Designing a minibinder for a lipocalin-like protein

The target is a lipocalin-like domain-containing protein from the Chryseobacterium group.

Target sequence: MKTSSILKSSLLLLAFTIFSCKESNKDKIQSVFAGETSKKWYCYSIDEDHSFYPYRVKEFFKDGRQIQYINNSTTKNLDTIPKDDMYNPEKWFIINDSVVSIDSERNPKSGYYHKNTSKILFYNKDTIILQGTKRSNYEGVLILTRYKGKTNNK

Starting binder sequence: MTEEEKEAKIAELIEEMFRLAKKTGFPEKGLAVHLEAIKGKDNSKKIIYISNVVRMLQSIEADQNQ

The two are predicted to dock like this:
């Protein structure tokens, strides 16, 4: 019985150690995108056919929600995007080294169901670089830079 | 523009991209992604791409200057 207790304690300690060392890459990436609760990001499209100004800001929430805003280029205020806008995905999650942006349901106005998968080419606390895949709506490079708030939102 | 002139413009834009990245704190590994992304593009498309990166960095610089 005493040797059984020692073995059980050792197995628990080993399991705890293994479990602690196996923090998923997904959790690290999610913490970069969303911080403790949420983070906002300027979105720059780096394609020859797009405006470069970050007219959209994305907010990623730790709970898997996302919100998009229109970044007014004149006032720098963030305006909400209508819920039924075709390109306003509501959820996000990480699979391996990719981020998926998805609607909760089909858009009632257009019938569109947004789903994009992007490879994460680079990330740190202030910068994320995404590459759209051929199976998404956008194959270009999207650059997210940390939104620094409202100091210039007037 | 001749191809030689386009190549000179590309070099100029890449130099400006690195200068702005240093000034704004944009990570060097992020620039490597851009340099990789233009491989296989013709020179006209490289100019457009790197010009857009430069313009993005200028926007970041302006936001930092308040």
């Amino acid at each position: 019985m005493k040797t059984s207790s020692i073995l059980k304690s050792s197995l628990l300690l080993l399991a705890f150690t293994i479990f602690s060392c196996k923090e998923s890459n997904k959790d690290k990436i999610q913490s970069v995108f969303a911080g403790e609760t949420s983070k906002k990001w300027y979105c720059y499209s780096i394609d020859e056919d797009h405006s470069f100004y970050p007219y959209r800001v994305k907010e990623f929430f730790k709970d898997g929600r996302q919100i998009q805003y229109i970044n007014n280029s004149t006032t720098k205020n963030l305006d909400t995007i209508p819920k039924d806008d075709m390109y306003n995905p509501e959820k996000w999650f990480i699979i391996n080294d990719s981020v998926v942006s998805i609607d909760s349901e089909r858009n009632p106005k257009s019938g569109y169901y947004h789903k994009n998968t992007s490879k994460i080419l680079f990330y740190n606390k202030d910068t994320i670089i995404l590459q759209g895949t051929k199976r998404s709506n956008y194959e270009g490079v999207l650059i997210l830079t940390r939104y620094k708030g409202k100091t210039n939102n007037k | 523009m001749t191809e030689e002139e386009k190549e000179a413009k590309i070099a100029e834009l890449i130099e400006e991209m690195f200068r702005l990245a240093k000034k704004t704190g944009f990570p060097e590994k992020g620039l490597a992604v851009h340099l990789e992304a233009i491989k296989g593009k013709d020179n006209s498309k490289k100019i457009i791409y790197i010009s857009n990166v430069v313009r993005m960095l200028q926007s970041i610089e302006a936001d930092q200057n308040q």

Every structure and binding outcome here is a computed prediction, not a measurement.

1. What would you expect the binder changes p.Ile10Val and p.Tyr49Met to do to binding? Probably strengthen it greatly, the prediction says, making this candidate the running best. Position 10, in helix 1, has no steady target contact either way. In helix 3, Tyr49 rests on target Ile46, whereas Met49 meets target Glu48. The binder shifts, bringing its Ala37 and Lys41 to target Tyr138. A flexible side chain may seat better than a rigid ring, though neither change is tested alone.

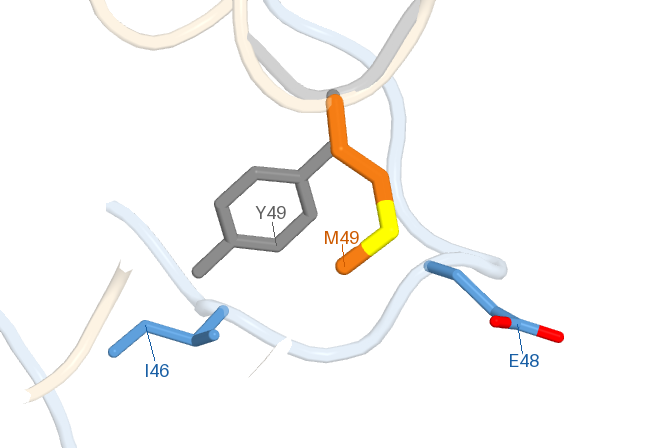
Here p.Tyr49Met is overlaid on the new pose, with the old side chain gray, the new one orange, and target Ile46 and Glu48 blue. Here and below, any dashes link polar atoms that lie close in one sampled model; the text counts only contacts that most of the models share.

2. Is the candidate with p.Met49Leu and p.Arg55Ser a stronger binder than the running best, or a weaker one? Much weaker, as modelled. Position 49 moves from target Glu48 to Asp47, while Ser55, also in helix 3, keeps arginine's contact with target Phe52. The shift costs binder Lys41 its salt bridge to target Glu48, which may contribute.

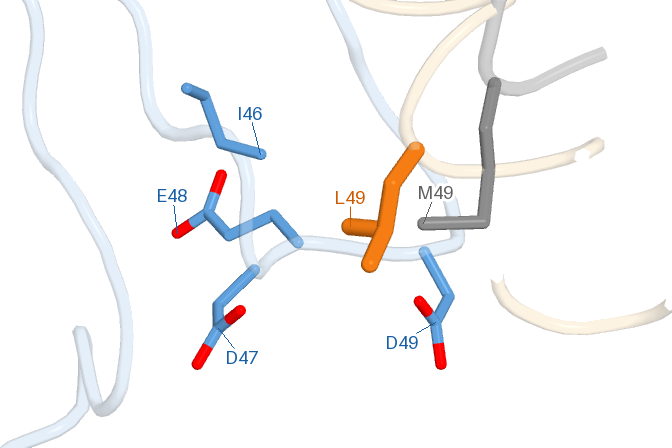
The change p.Met49Leu appears beside target Ile46, Asp47, Glu48 and Asp49.

3. Do p.Asn52Lys and p.Ser59Ile improve binding? Yes, the predicted gain is large, and both join the running best. Binder Asn52 merely rests on target Phe52. Lysine keeps that contact, adds target Ile46, forms a salt bridge with Asp47 and hydrogen-bonds to the backbone of Asp47, Asp49 and Ser51. Its long stem and positive tip seem suited to this acidic loop. Further along helix 3, Ile59 covers target Phe52 and Pro54, where serine has no steady contact. Either change could drive the gain.

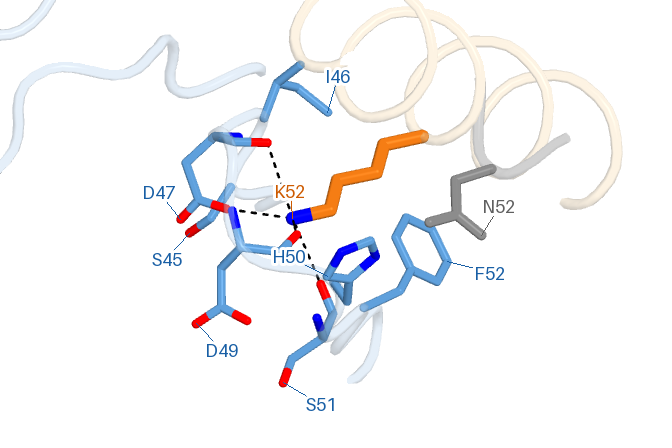
The change p.Asn52Lys is shown with target Ile46, Asp47, Asp49, Ser51 and Phe52.

4. What, if anything, should p.Lys29Arg and p.Met56Lys do to binding? The prediction is a sharp weakening. In helix 2, Arg29 keeps target Phe122 and adds Ile129. Met56, in helix 3, lies against target Tyr44 and Ile143, but Lys56 instead hydrogen-bonds to the backbone of target Ser45, in a different pose. That hydrophobic patch probably resists a buried charge.

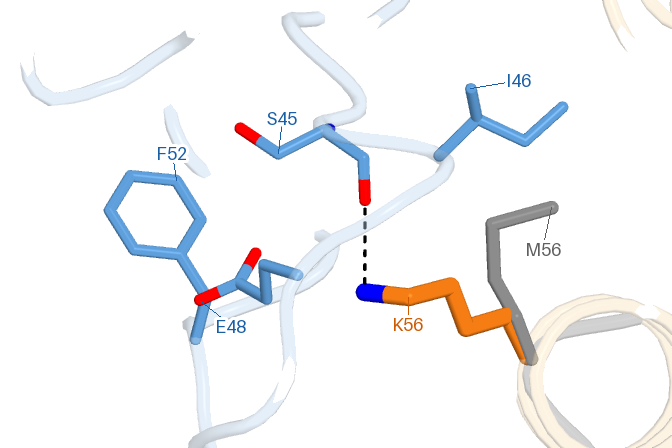
The overlay shows p.Met56Lys with target Ser45, Ile46, Glu48 and Phe52.

5. Which better describes the candidate with p.Gly30Leu and p.Ala37Ile, stronger or weaker? Far weaker, by prediction. In helix 2, Gly30 only grazes target Phe122 and Ile129, as Ala37 does target Leu121 and Gln131. Bulkier residues may hold the helix off these strands, but the candidate has no reliable placement to confirm it.

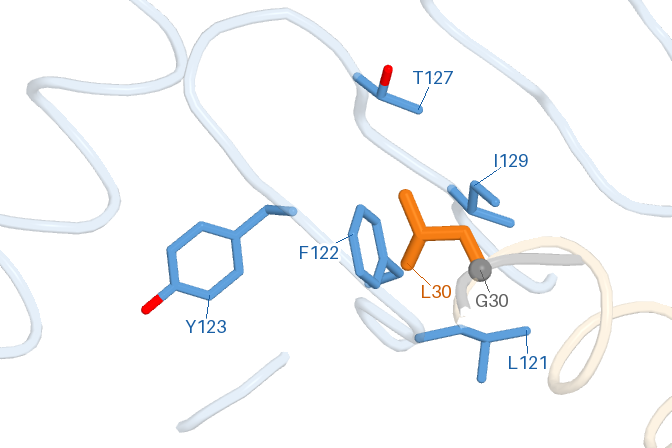
Laid onto the earlier pose, p.Gly30Leu appears with target Leu121, Phe122 and Ile129.

6. Does pairing p.Ile48Lys with p.Lys52Arg improve binding? No, predicted binding is much worse. In the running best, Ile48 of helix 3 leans on target Glu48 and His50, while Lys52 grips the same loop. The new arrangement is too uncertain to read, but extra positive charge apparently is not enough to suit an acidic loop.

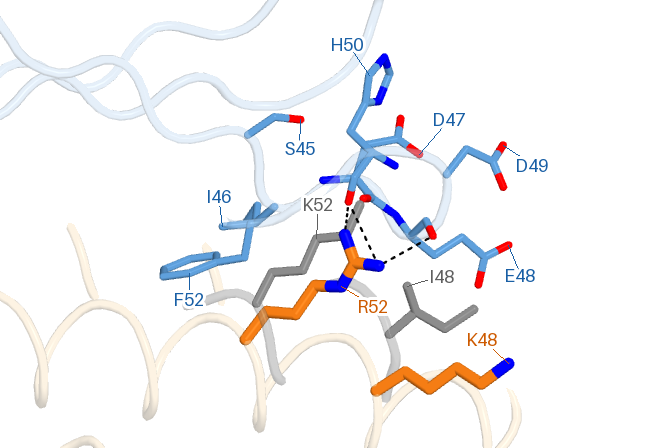
The changes p.Lys52Arg and p.Ile48Lys appear with target Asp47, Glu48, His50 and Phe52.

7. How would you expect p.Lys52Tyr and p.Gln66Asn to affect binding? They are predicted to weaken it greatly, and no dependable pose emerges. Gln66, at the binder's tail, has no steady target contact, so suspicion falls on Tyr52, which cannot reproduce lysine's salt bridge to target Asp47.

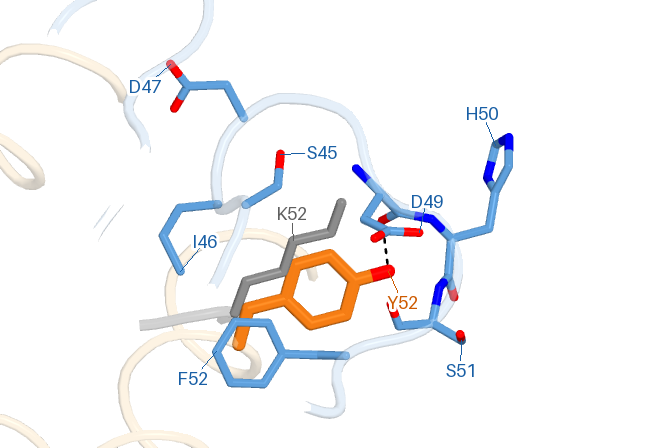
The change p.Lys52Tyr is drawn with target Asp47, Asp49, Ser51 and Phe52.

8. Do p.Pro27Asn and p.His34Ser make a stronger binder or a weaker one? Neither: predicted binding is about equal, and the running best stands. In the binder's loop, Asn27 keeps target Phe122 but loses Thr127. In helix 2, His34 contacts target Ile46 and Val141, whereas serine only skims the strands. A new salt bridge from binder Asp63 to target Lys76 may offset these losses.

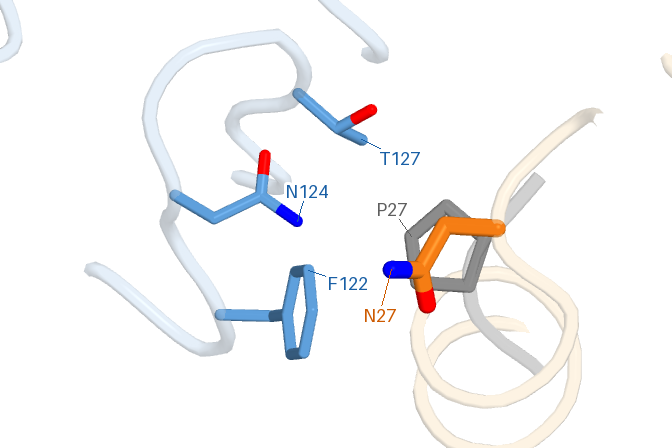
The change p.Pro27Asn appears with target Phe122, Asn124 and Thr127.

9. Is binding improved by p.Lys52Gly and p.Arg55Lys? No, it is modelled as far worse. Glycine has no side chain to supply lysine's hydrogen bonds and salt bridge, and only brushes target Ser51 and Phe52. Binder Lys55 keeps the positive charge yet loses target Phe52, so both positions let go of the loop.

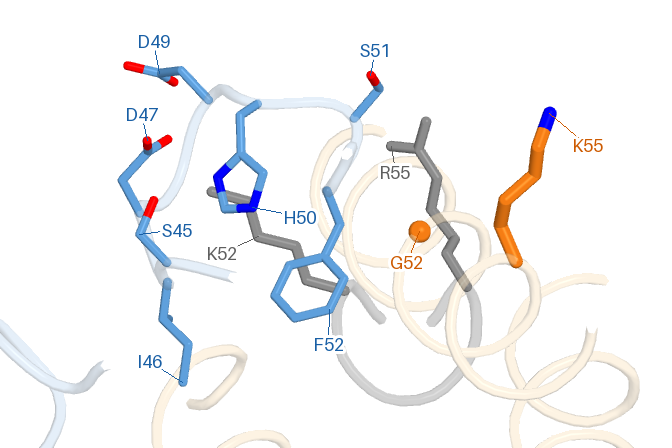
The changes p.Lys52Gly and p.Arg55Lys appear with target Asp47, Ser51 and Phe52.

10. What might p.Arg55Val and p.Ile60Val do to binding? Weaken it considerably, according to the prediction. In helix 3, Arg55 reaches target Phe52 and Ile60 just grazes target Thr145. Neither valine holds a steady contact, perhaps for lack of reach. The binder slides, moving its Phe26 onto target Tyr44 and Phe52.

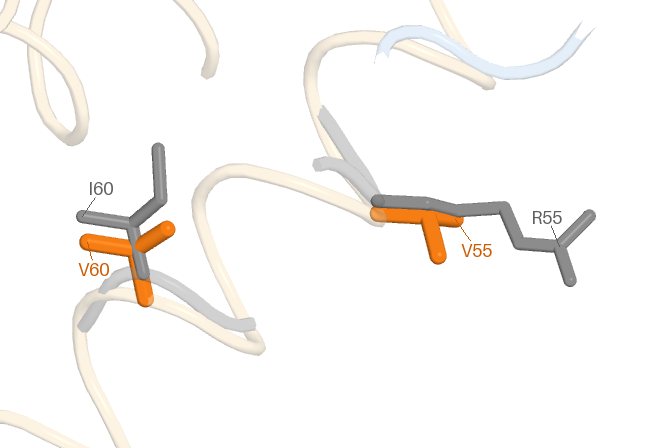
The overlay shows p.Arg55Val and p.Ile60Val, with no target residue near enough to draw.

11. Stronger or weaker: where does the candidate with p.Gly30Val and p.Val33Trp fall? Much weaker in the prediction, with no trustworthy pose. Binder Val33 normally sits against target Leu121, with Gly30 close to target Phe122 and Ile129. As in candidate 5, enlarging this face of helix 2 may crowd the strands.

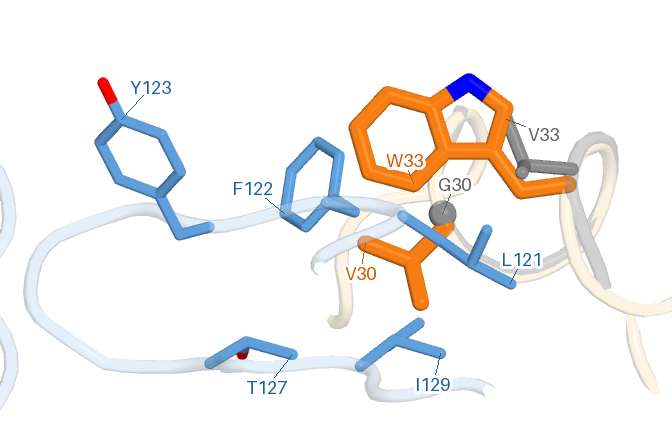
Laid onto the earlier pose, p.Val33Trp and p.Gly30Val appear with target Leu121, Phe122 and Ile129.

12. Do p.Pro27Trp and p.Lys45Asn help binding? No, computed binding falls steeply. Binder Pro27 touches target Phe122 and Thr127, and Lys45 in helix 3 touches target Glu48. Neither replacement keeps a steady contact, and the binder docks differently. Since candidate 8 tolerates losing proline, tryptophan's bulk or the missing lysine seems a likelier cause.

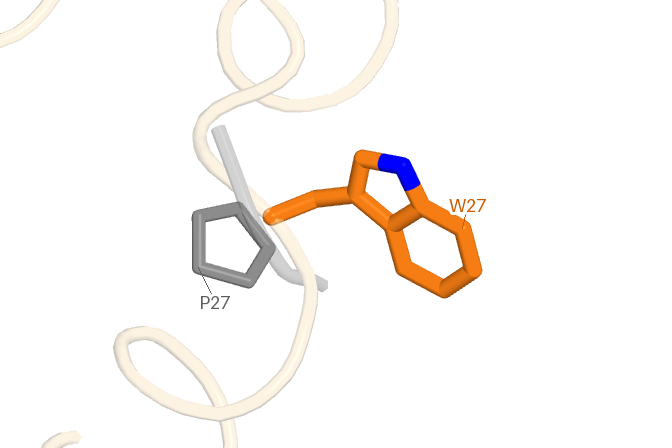
The overlay shows p.Pro27Trp, with no target residue within drawing range.

13. What would you anticipate from p.Lys52Arg and p.Met56Val? Much weaker binding is predicted. Arg52 trades lysine's network for a hydrogen bond to the backbone of target Glu48, suggesting that its broad tip fits the loop poorly. The shorter Val56 keeps target Tyr44 but no longer reaches Ile143.

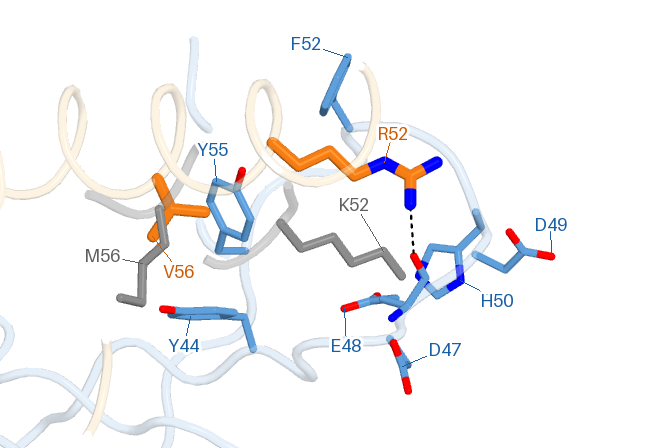
The changes p.Lys52Arg and p.Met56Val appear with target Tyr44, Asp47, Glu48 and Phe52.

14. With p.Lys41His and p.Ile48His, is the binder stronger or weaker than the running best? Far weaker, as computed. Lys41, in a binder loop, forms a salt bridge with target Glu48, which the mostly neutral histidine scarcely reaches. Binder His48 loses isoleucine's hold on target Glu48 and His50. Both losses plausibly loosen this edge of the interface.

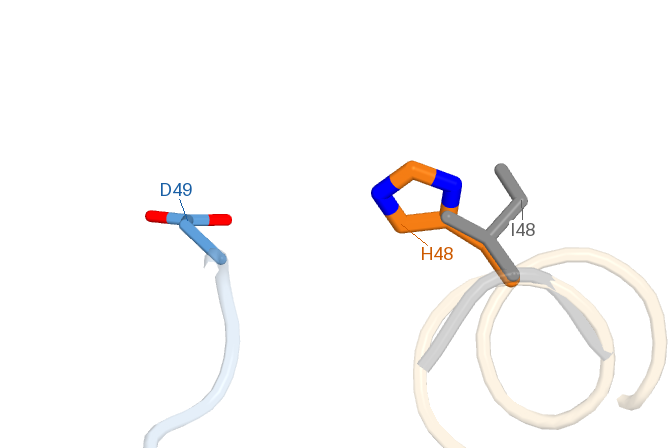
The overlay shows p.Ile48His with target Asp49.

15. Does combining p.Ala11Lys and p.Arg55Gln improve binding? No, a large loss is predicted. Position 11, in helix 1, stays clear of the target. Gln55 gives up target Phe52, and binder Lys52 loses target Ile46, Phe52 and its hydrogen bond to the Asp47 backbone. Arg55 may therefore help keep its neighbour seated.

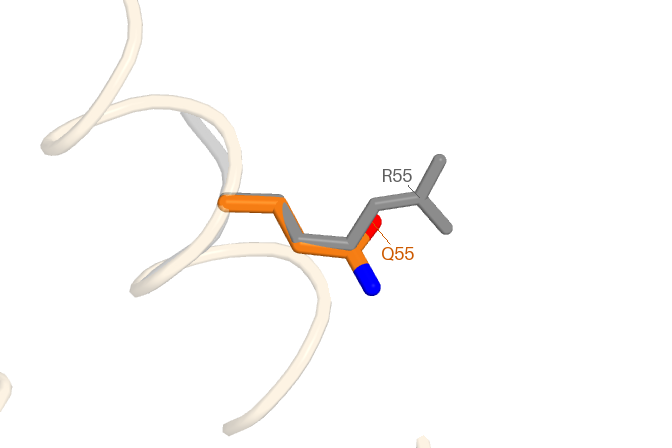
The overlay shows p.Arg55Gln, with no target residue close enough to include.

16. What effect should p.Phe26Met and p.Val53Pro have? The expected result is far weaker binding, with the pose unresolved. Phe26, in the binder's loop, ordinarily covers target Thr127 and Ile143, and Val53 meets target Ile46. Proline may distort helix 3, though losing the aromatic ring could also matter.

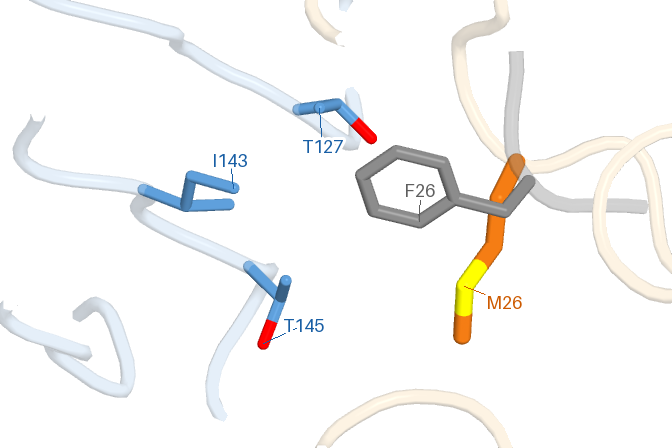
Laid onto the earlier pose, p.Phe26Met appears with target Thr127, Ile143 and Thr145.

17. Would you call the candidate with p.Lys52Gln and p.Arg55Ile stronger or weaker? The prediction says much weaker. Yet both new residues still touch target Phe52, and Gln52 keeps target Ile46 and hydrogen-bonds to the backbone of Asp47 and His50. The salt bridge to target Asp47 is gone and both changes remove positive charge, suggesting that charge matters alongside packing.

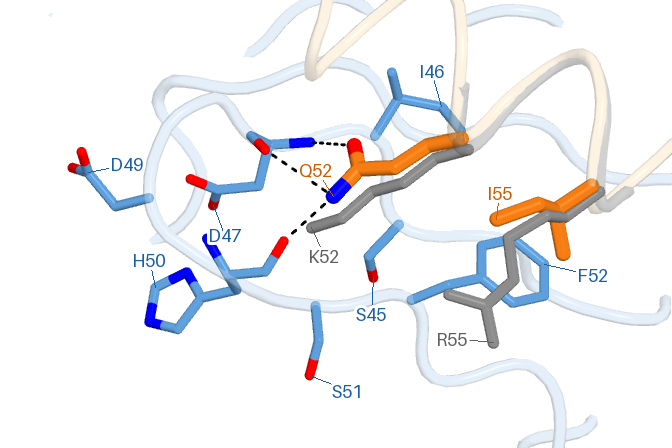
The changes p.Lys52Gln and p.Arg55Ile appear with target Ile46, Asp47, His50 and Phe52.

18. Do p.Ile48Leu and p.Met49Gln improve binding? No, modelled binding is far poorer. Leu48 loses target Glu48 and His50. Binder Met49 spans target Ile46, Asp47 and Glu48, whereas polar glutamine only brushes Ile46. Sizes hardly change, so shape or hydrophobicity probably counts here.

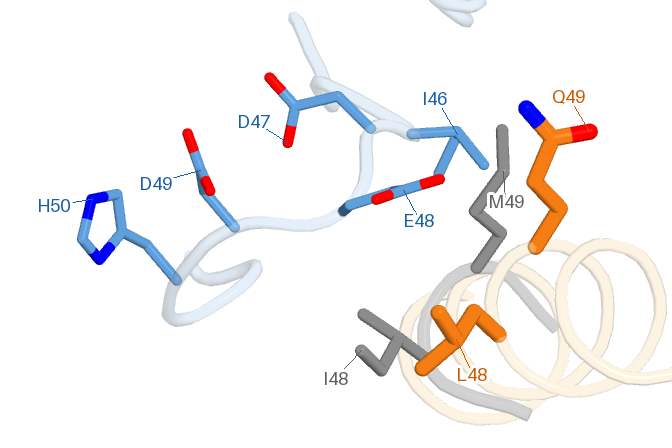
The changes p.Met49Gln and p.Ile48Leu appear with target Ile46 through His50.

19. What do you expect of p.Lys52Arg with p.Arg55Val? A large drop in binding is predicted. Val55 retains target Phe52, and Arg52 hydrogen-bonds to the backbone of target Glu48 and His50, but lysine's salt bridge to Asp47 disappears as the binder shifts. Again, arginine seems unable to copy lysine's fit.

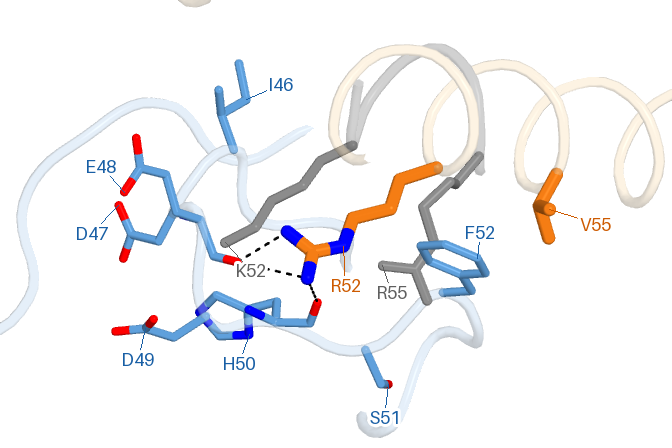
The changes p.Lys52Arg and p.Arg55Val appear with target Asp47, Glu48, His50 and Phe52.

The best design overall is candidate 3, carrying p.Ile10Val, p.Tyr49Met, p.Asn52Lys and p.Ser59Ile. It is predicted to bind far better than the start, through a confidently modelled interface.

Final binder sequence: MTEEEKEAKVAELIEEMFRLAKKTGFPEKGLAVHLEAIKGKDNSKKIIMISKVVRMLQIIEADQNQ

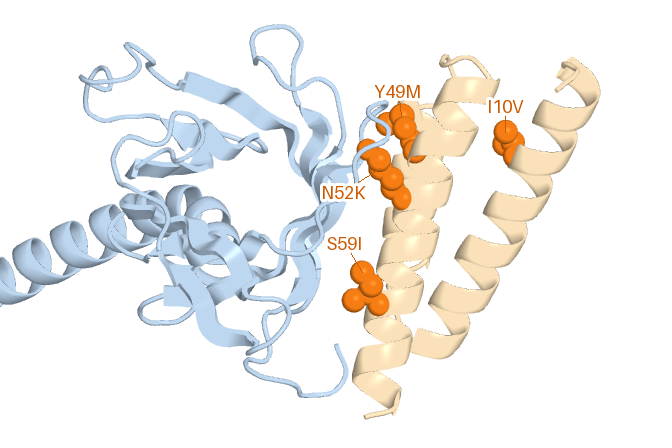
The final complex shows the target in pale blue and the binder in pale orange, with side chains that differ from the start as orange spheres.

What, then, does this target want from a binder? Changes come in pairs, so each position's role is an inference. The predictions favor lysine at binder position 52, bonding to Asp47 and the backbone of the target's acidic loop, supported by binder Arg55 on target Phe52 and binder Lys41 and Lys45 at target Glu48. They also favor a hydrophobic face on helix 3: Ile48 and Met49 along that loop, Val53 on target Ile46, Met56 on target Tyr44 and Ile143, and Ile59 on target Phe52 and Pro54.

Against the target's strands, the predictions favor keeping binder Phe26 and small residues at 30, 33 and 37, while 27 and 34 tolerate small polar replacements together. They argue against added bulk on the contact face of helix 2, charge at 56, proline within helix 3, and replacing Lys52 or Arg55, even with another positive residue.